# Editing a minibinder against N-formylglutamate deformylase

A tyrosine sits in a loop just ahead of a largely hydrophobic strand on our target, N-formylglutamate deformylase from Enterobacterales. An 82-residue minibinder meets this site with its third strand and first helix. No binder here has been made or tested; all structures and outcomes are computed.

Target: MNLVDPLSFQAGKLPLLISIPHAGTRLTPAVEDGLTEAARPLSDTDWHIPRLYDFAHNIGVSMVIGNYSRLVVDLNRPEDNQPLYTTATTGLFPETLFDGRPCFMPGKTPSPQERQSYLLHIWRPYHQQIQLELMRLKAKFGYALLLDAHSIASVIPRLFDGRLPDLNFGDQ

Starting binder: GFREVERTLEIRESGRIVTIHRVRRAVDEDGSSAVVDLTLTLDYPEGIKDPEAVKELALDIILSASDFLMDSLIEEIERRKQ

Backbone model:
């Protein structure tokens, strides 16, 4: 299965690539149907501010943004990362939210086949884009800088109650 | 207003890879928080003319980005409370 537009990419003219792996909110049907009430607001998303995108665009740096939620596949984990121990962790395929509550209703966790598809069509293209761009920058400038902005967050308890925030500067 | 509760900067070098990790966390009295957690990686390749200047550039970038993002997050949080 070919998942549509797993990333957004902008090539720049300076030796810096900004990676934003946790800003996406897109879900697959299996993930959307299986989420618990606690997980549905996507509160563990790195909500981004438009000024970072404006900053990167205005100075001409490269940027790659993950379009899918980390609940589909966590782009900031190694591809072979499995949950440690018997308890659920925030591994490549999260089972629990940061606060420990389950991501998925019983029996509704995406199948191994679905998760393999997320790995092949979301995780791998994202990291391939990073590697290709870093190679291009190193060839052009003799070095490359990667800025990983994976934990840019804001928390306003009342505003995250059951709703996606209004902030979305990656696709605007 | 917001009170800063974390401001850390760690630099690790392994061979030709330099990693700079910057974390800032600020909290407001109502439980609102702003977190900036950035990692900048420099691949330190052979043939670079002035490696110390590139390290200084990398540090300037991550510190400036951290300040810019923290200010922007706090502004947005306060805008939404109005």
């Amino acid at each position: 299965m070919n998942l549509v537009d797993p990333l957004s990419f902008q090539a720049g003219k300076l030796p810096l690539l900004i990676s934003i792996p946790h800003a996406g909110t897109r879900l697959t049907p299996a993930v959307e149907d299986g989420l618990t009430e606690a997980a549905r607001p996507l509160s563990d998303t790195d909500w981004h501010i438009p000024r970072l995108y404006d900053f990167a665009h205005n100075i001409g740096v490269s940027m790659v943004i993950g379009n899918y939620s980390r609940l589909v596949v966590d782009l900031n984990r190694p591809e072979d990362n499995q949950p440690l121990y018997t308890t659920a962790t925030t591994g490549l395929f999260p089972e629990t939210l940061f606060d420990g509550r389950p991501c998925f209703m019983p029996g509704k966790t995406p199948s191994p086949q679905e998760r393999q598809s997320y790995l092949l069509h979301i995780w791998r293209p994202y990291h391939q884009q990073i590697q290709l761009e870093l190679m291009r920058l190193k060839a052009k400038f003799g070095y490359a800088l990667l800025l990983d902005a994976h934990s840019i967050a804001s928390v306003i308890p009342r505003l995250f109650d059951g709703r996606l925030p209004d902030l979305n500067f990656g696709d605007q | 207003g917001f009170r800063e509760v974390e401001r850390t900067l760690e630099i690790r070098e392994s061979g030709r890879i330099v990693t700079i990790h910057r974390v800032r966390r600020a909290v407001d009295e109502d439980g609102s928080s702003a977190v900036v957690d950035l990692t900048l990686t420099l691949d330190y390749p052979e043939g670079i003319k002035d490696p110390e200047a590139v390290k200084e550039l990398a540090l300037d970038i991550i510190l400036s980005a951290s300040d810019f993002l923290m200010d922007s997050l706090i502004e947005e949080i306060e805008r939404r409370k109005q």

Each trial is compared with the baseline, the best design so far.

## Trial 1: A34→F

Binder A34, in the third strand, has no lasting target contact. What happens to binding with A34→F?

Prediction: Binding probably stays level. The ring reaches target A153, apparently too small a gain to matter. The baseline stands.

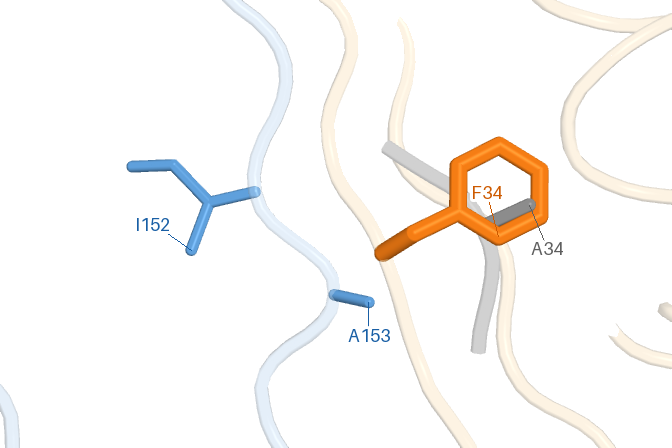
A34→F near target I152 and A153, with the old side chain gray, the new one orange and target residues blue. These views use one predicted model apiece and draw its polar contacts as dashes; some don't hold up in repeat predictions, and the text doesn't count them.

## Trial 2: L57→I/R80→L

In the binder's helix, L57 grazes target Y143 and R80 rests against target D166. Does L57→I/R80→L favour or disfavour complex formation?

Prediction: Neither, and the baseline stays. I57 brushes target Y143 and L145, and L80 brushes target H48. The pose shifts and binder E75 loses its salt bridge to target R51, suggesting that this pairing is dispensable.

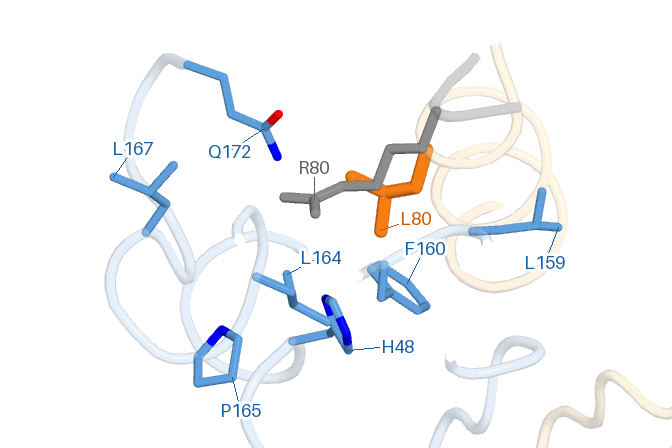
R80→L with target residues including H48, L164 and P165.

## Trial 3: L40→F

Binder L40, in the strand, lies against target L145 and L147. Is L40→F bad news for binding?

Prediction: Yes, very bad news, and the edit is dropped. F40 also reaches target L16 and L146, but binder L42 loses target Y143. The ring may be too bulky, disturbing the neighbouring fit.

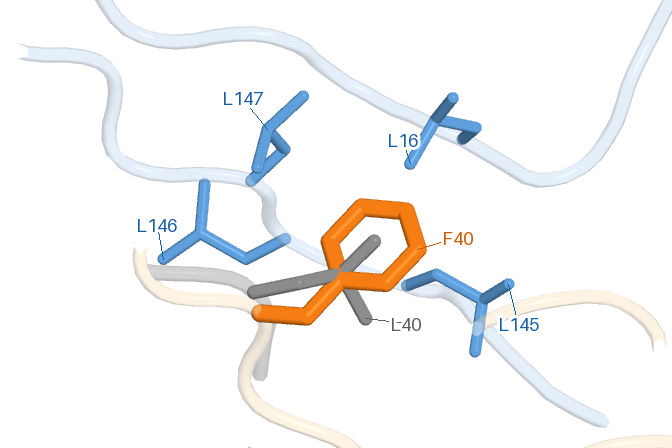
L40→F with target L16, L145, L146 and L147.

## Trial 4: A65→Y/L73→K

In the helix, binder A65 skims target L147, while L73 contacts target I152 and A153. How does binding respond to A65→Y/L73→K?

Prediction: It probably deteriorates sharply, so neither edit is kept. Y65 presses against target I18, L52, F55, L147 and A149. K73 meets target H48 and hydrogen-bonds to target S151. Binder L69 loses target I49 and L52, and binder L42 loses target Y143. Crowding by tyrosine or a charge on a hydrophobic patch could each be responsible.

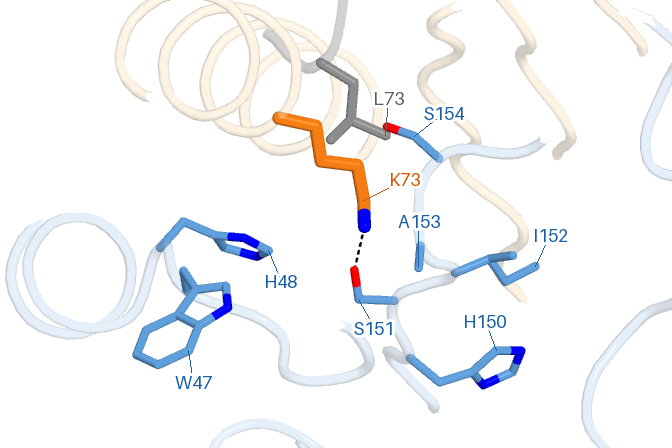
L73→K with target residues including H48, S151, I152 and A153.

## Trial 5: L38→H

Binder L38, in the strand, sits against target A149. Is the complex favoured or disfavoured by L38→H?

Prediction: Neither; the baseline holds. H38 contacts target L147 as well as A149, while binder L40 loses target L145. This position seems to accept a more polar ring.

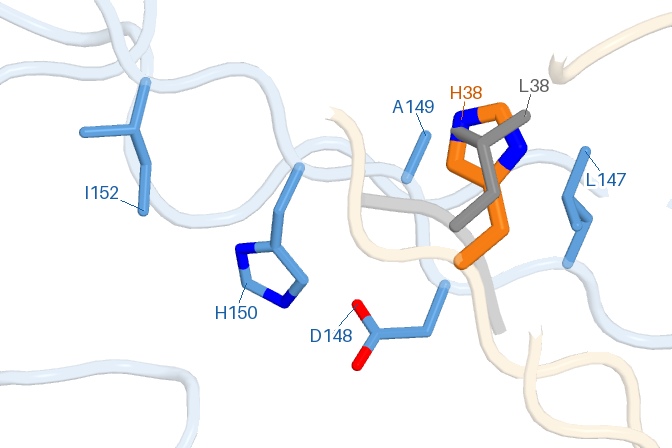
L38→H beside target L147 through H150 and I152.

## Trial 6: L38→F/L42→F

Along the binder's strand, L38 touches target A149, and L42 touches target Y143 and L145. Does L38→F/L42→F spell trouble for binding?

Prediction: No, it is neither good nor bad, and the baseline remains. The pose shifts, with F38 reaching target L52, L147 and A149 and F42 keeping only target L145. Gains and losses may cancel.

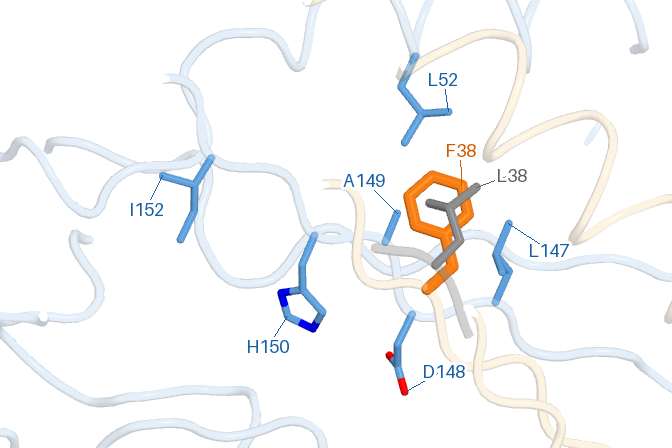
L38→F with target residues including L52, L147 and A149.

## Trial 7: A34→L/L69→I

Binder A34 makes no regular contact, while L69, in the helix, nestles against target I49 and L52. What happens to binding with A34→L/L69→I?

Prediction: It probably stays level, and neither edit is kept. L34 meets target S154, and I69 keeps target L52 while trading I49 for I152. Similar hydrophobic coverage may explain the tie.

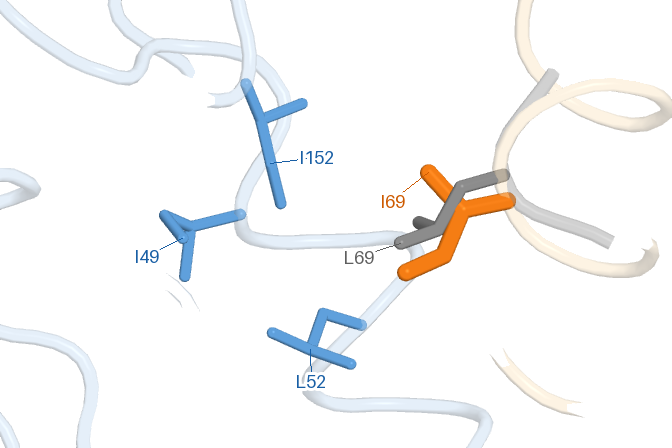
L69→I with target I49, L52 and I152.

## Trial 8: V35→E

Binder V35, in the strand, only grazes target S151 and I152. Does V35→E favour or disfavour the complex?

Prediction: The complex is favoured, and this becomes the baseline. E35 forms a backbone-to-backbone hydrogen bond with target I152, and binder R80 gains target W47. Longer pairing between the strands is a likelier cause than the negative charge.

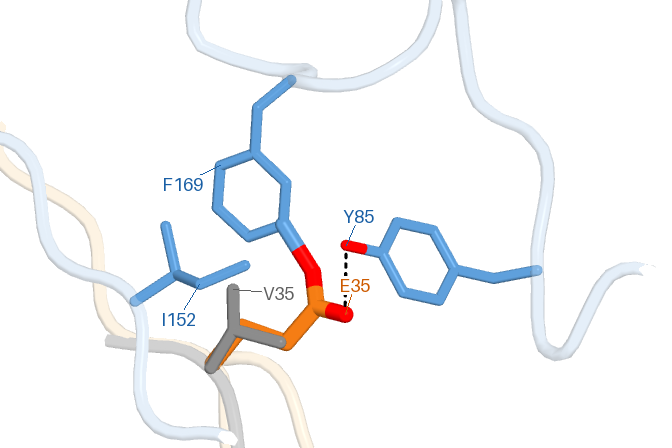
V35→E near target Y85, I152 and F169, with the old binder laid onto the new pose.

## Trial 9: L40→R

In this baseline, binder L40 leans on target L147. Is L40→R bad news for binding?

Prediction: Yes, very bad news, and the edit is dropped. No reliable pose emerges, so the new contacts are unknown. Arginine, long and charged, presumably suits this leucine surface poorly.

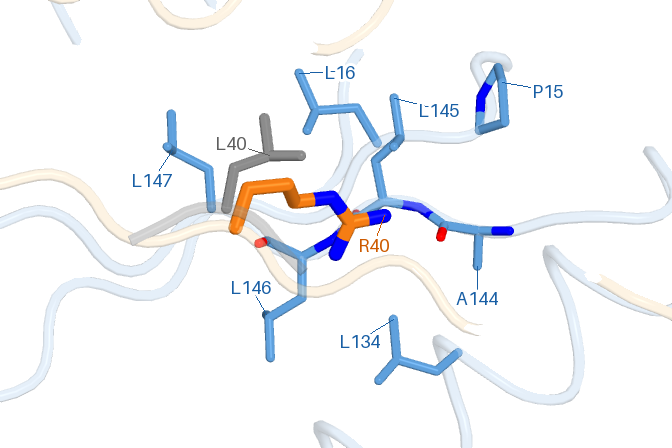
L40→R near target L16, L145 and L147, with the variant laid onto the earlier design's pose.

## Trial 10: E35→I/S72→N

Binder E35 pairs its backbone with target I152, and S72, in the helix, skims target I49 and R51. What does E35→I/S72→N do to binding?

Prediction: Binding probably stays level, so E35 and S72 remain. I35 preserves the backbone bond, again suggesting that the charge is unnecessary. N72 settles against target I49 and R51, while binder L73 loses target I49.

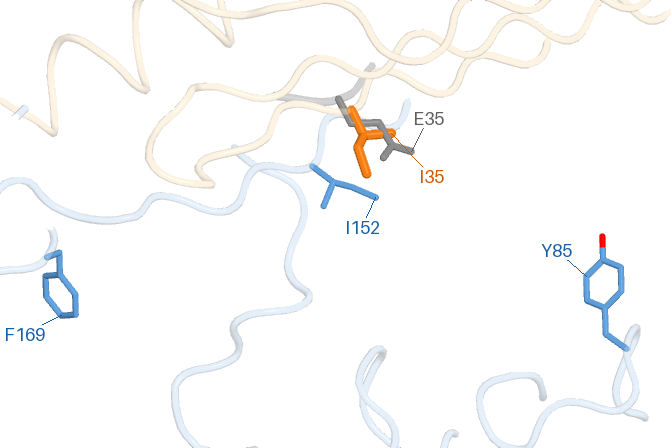
E35→I near target Y85, I152 and F169.

## Trial 11: A34→I/V36→N

In the strand, binder A34 now brushes target I152 and A153, and V36 brushes target H150. Is the complex favoured or disfavoured by A34→I/V36→N?

Prediction: Disfavoured, and both edits are dropped. I34 still makes only glancing contact, and N36 hydrogen-bonds to target S151. Binder L73 loses target W47, I49 and S151 while gaining H48, and binder E76 forms a salt bridge with target R51. The polar gains may not repay the lost packing. Earlier tolerance at position 34 casts suspicion on N36, without isolating it.

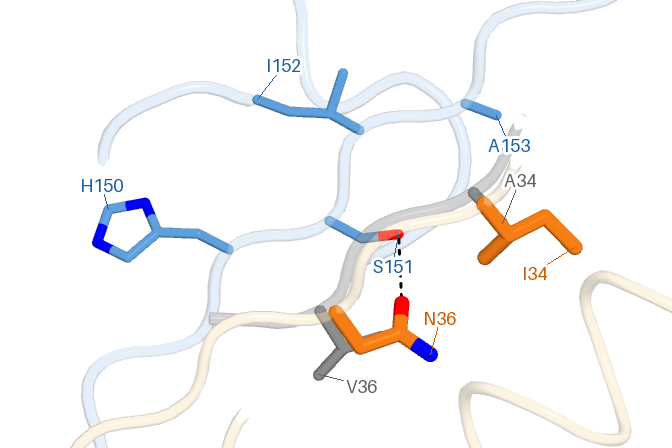
A34→I/V36→N beside target H150, S151, I152 and A153.

## Trial 12: E35→K/V54→L

Binder E35 has its backbone bond to target I152, and V54, in the helix, contacts target Y143. Is E35→K/V54→L bad news for binding?

Prediction: No, it is good news, and the pair enters the baseline. K35 keeps the bond and also lies against target I152, L54 stays on target Y143, and binder S33 gains a hydrogen bond to target S154. A closer fit at either end of the site could explain this, so neither edit can take sole credit.

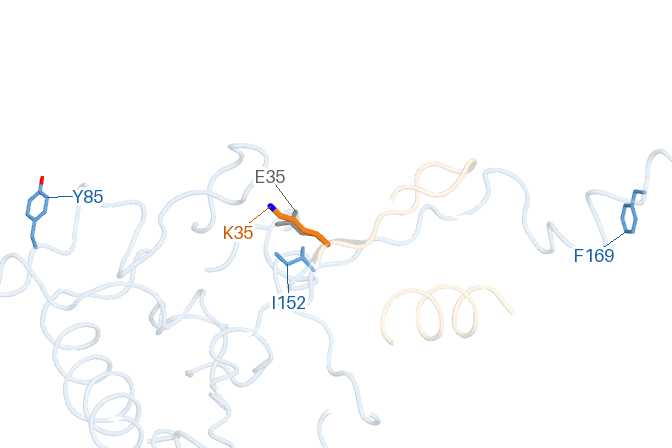
E35→K near target Y85, I152 and F169.

## Trial 13: S72→N/E75→A

In the helix, binder S72 lightly touches target I49 and R51, and E75 forms a salt bridge with that arginine. What happens to binding with S72→N/E75→A?

Prediction: It probably stays level; the baseline stands. N72 remains a light contact, A75 has no steady partner, and binder K35 loses its packing against target I152. The salt bridge again seems to contribute little, perhaps because water competes for the charges.

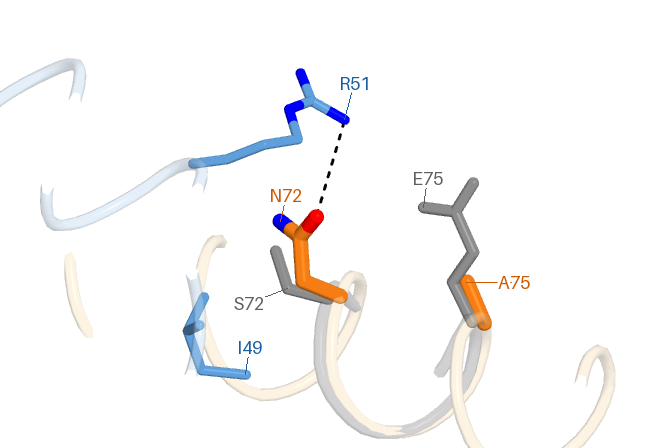
S72→N/E75→A near target I49 and R51, with the old binder laid onto the new pose.

## Trial 14: T41→G/Y44→Q

Binder T41 pairs its backbone with target L146, and Y44, in the loop after the strand, grazes target G142 and Y143. Does T41→G/Y44→Q favour or disfavour the complex?

Prediction: The complex is strongly disfavoured, and neither edit is kept. G41 retains the backbone bond, but Q44 has no lasting contact and the pose shifts. Binder S33 loses target S154, and binder L73 loses target W47 and A153. Flexible glycine may loosen the strand, or the lost aromatic ring may have supported the loop.

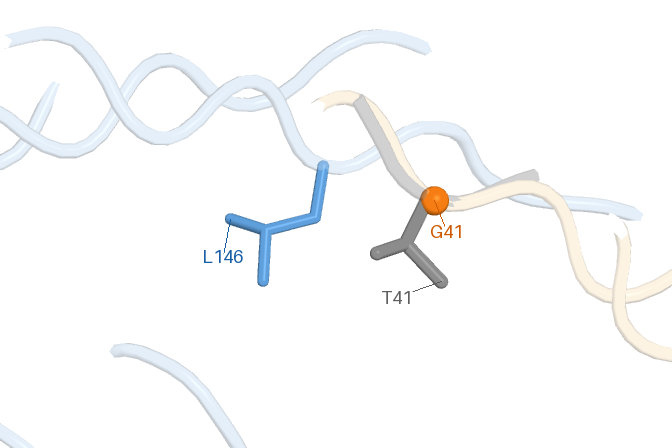
T41→G beside target L146, with the old binder laid onto the new pose.

## Trial 15: K35→R

Binder K35 both lies against target I152 and bonds to its backbone. Does K35→R spell trouble for binding?

Prediction: No, it is neither good nor bad, and K35 stays. R35 keeps the backbone bond without the packing, so the bond seems to matter more.

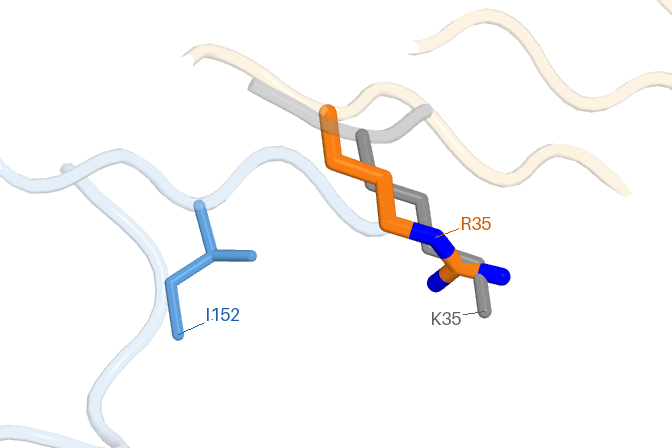
K35→R beside target I152.

## Trial 16: L42→V/Y44→W

Binder L42 contacts target Y143 and L145, while Y44 skims target G142 and Y143. How does binding respond to L42→V/Y44→W?

Prediction: It probably stays level, and the baseline holds. V42 keeps only target L145, and W44 brushes target Y143. As in trial 6, covering L145 seems sufficient at position 42.

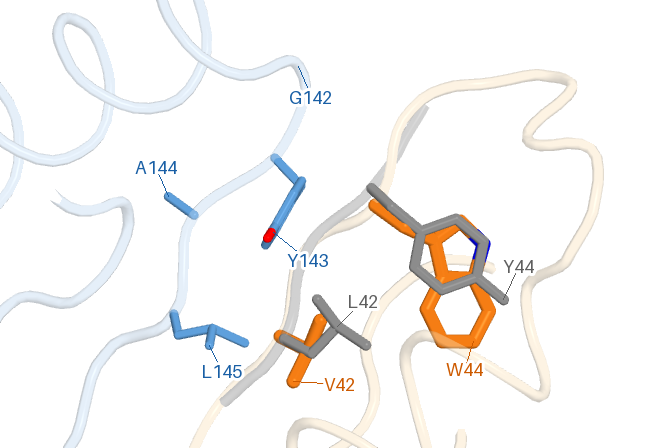
L42→V/Y44→W beside target G142, Y143, A144 and L145.

## Trial 17: I48→M

Binder I48, in the loop, makes glancing contact with target G142. Is the complex favoured or disfavoured by I48→M?

Prediction: Neither, and I48 stays. M48 has no steady target contact, but there was probably little to lose.

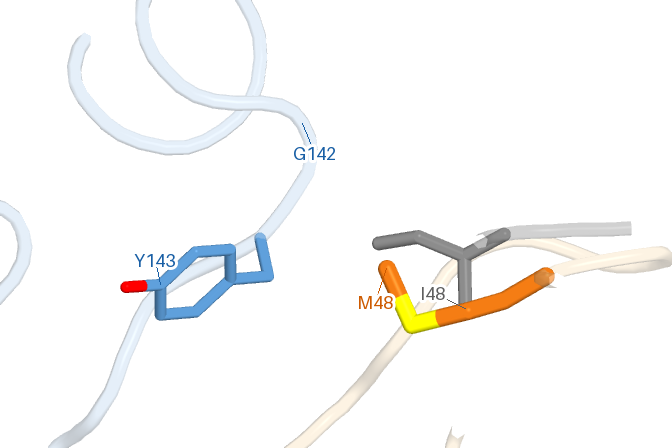
I48→M near target G142 and Y143.

## What this target wants

The best design comes from trial 12 and differs from the start by V35→K/V54→L. It is predicted to bind far better than the starting binder, with a confidently modelled interface.

Final binder: GFREVERTLEIRESGRIVTIHRVRRAVDEDGSSAKVDLTLTLDYPEGIKDPEALKELALDIILSASDFLMDSLIEEIERRKQ

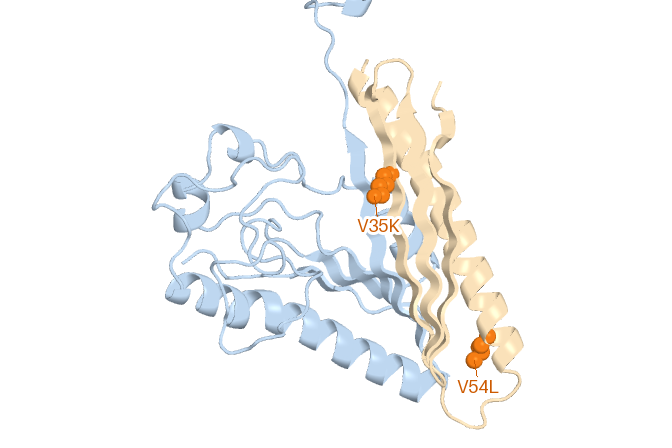
The final complex, with the target pale blue, the binder pale orange and side chains that differ from the start as orange spheres.

The predictions favour long strand-to-strand pairing. Binder S33, K35, D37, T39, T41 and D43 bond through their backbones to target S154, I152, H150, D148, L146 and A144, respectively. At position 35, glutamate, isoleucine, lysine and arginine all support this pairing; the contacts do not explain why valine does not.

Beside the strands, the predictions favour well-fitted hydrophobic side chains. Binder position 40 suits leucine against target L145 and L147, while 38 accepts rings and 42 accepts varied hydrophobic sizes. In the binder's helix, L54 and L57 cover target Y143, F68 and L69 cover target L52, and L73 and I77 meet target W47 and A153. Binder D43 keeps an untested salt bridge to target K138, whereas the one from binder E75 to target R51 appears optional.

The predictions argue against phenylalanine or arginine at binder position 40, and against the pairs A65→Y/L73→K, T41→G/Y44→Q and, less strongly, A34→I/V36→N. Extra contacts seem to be a poor bargain when they displace packing that already fits.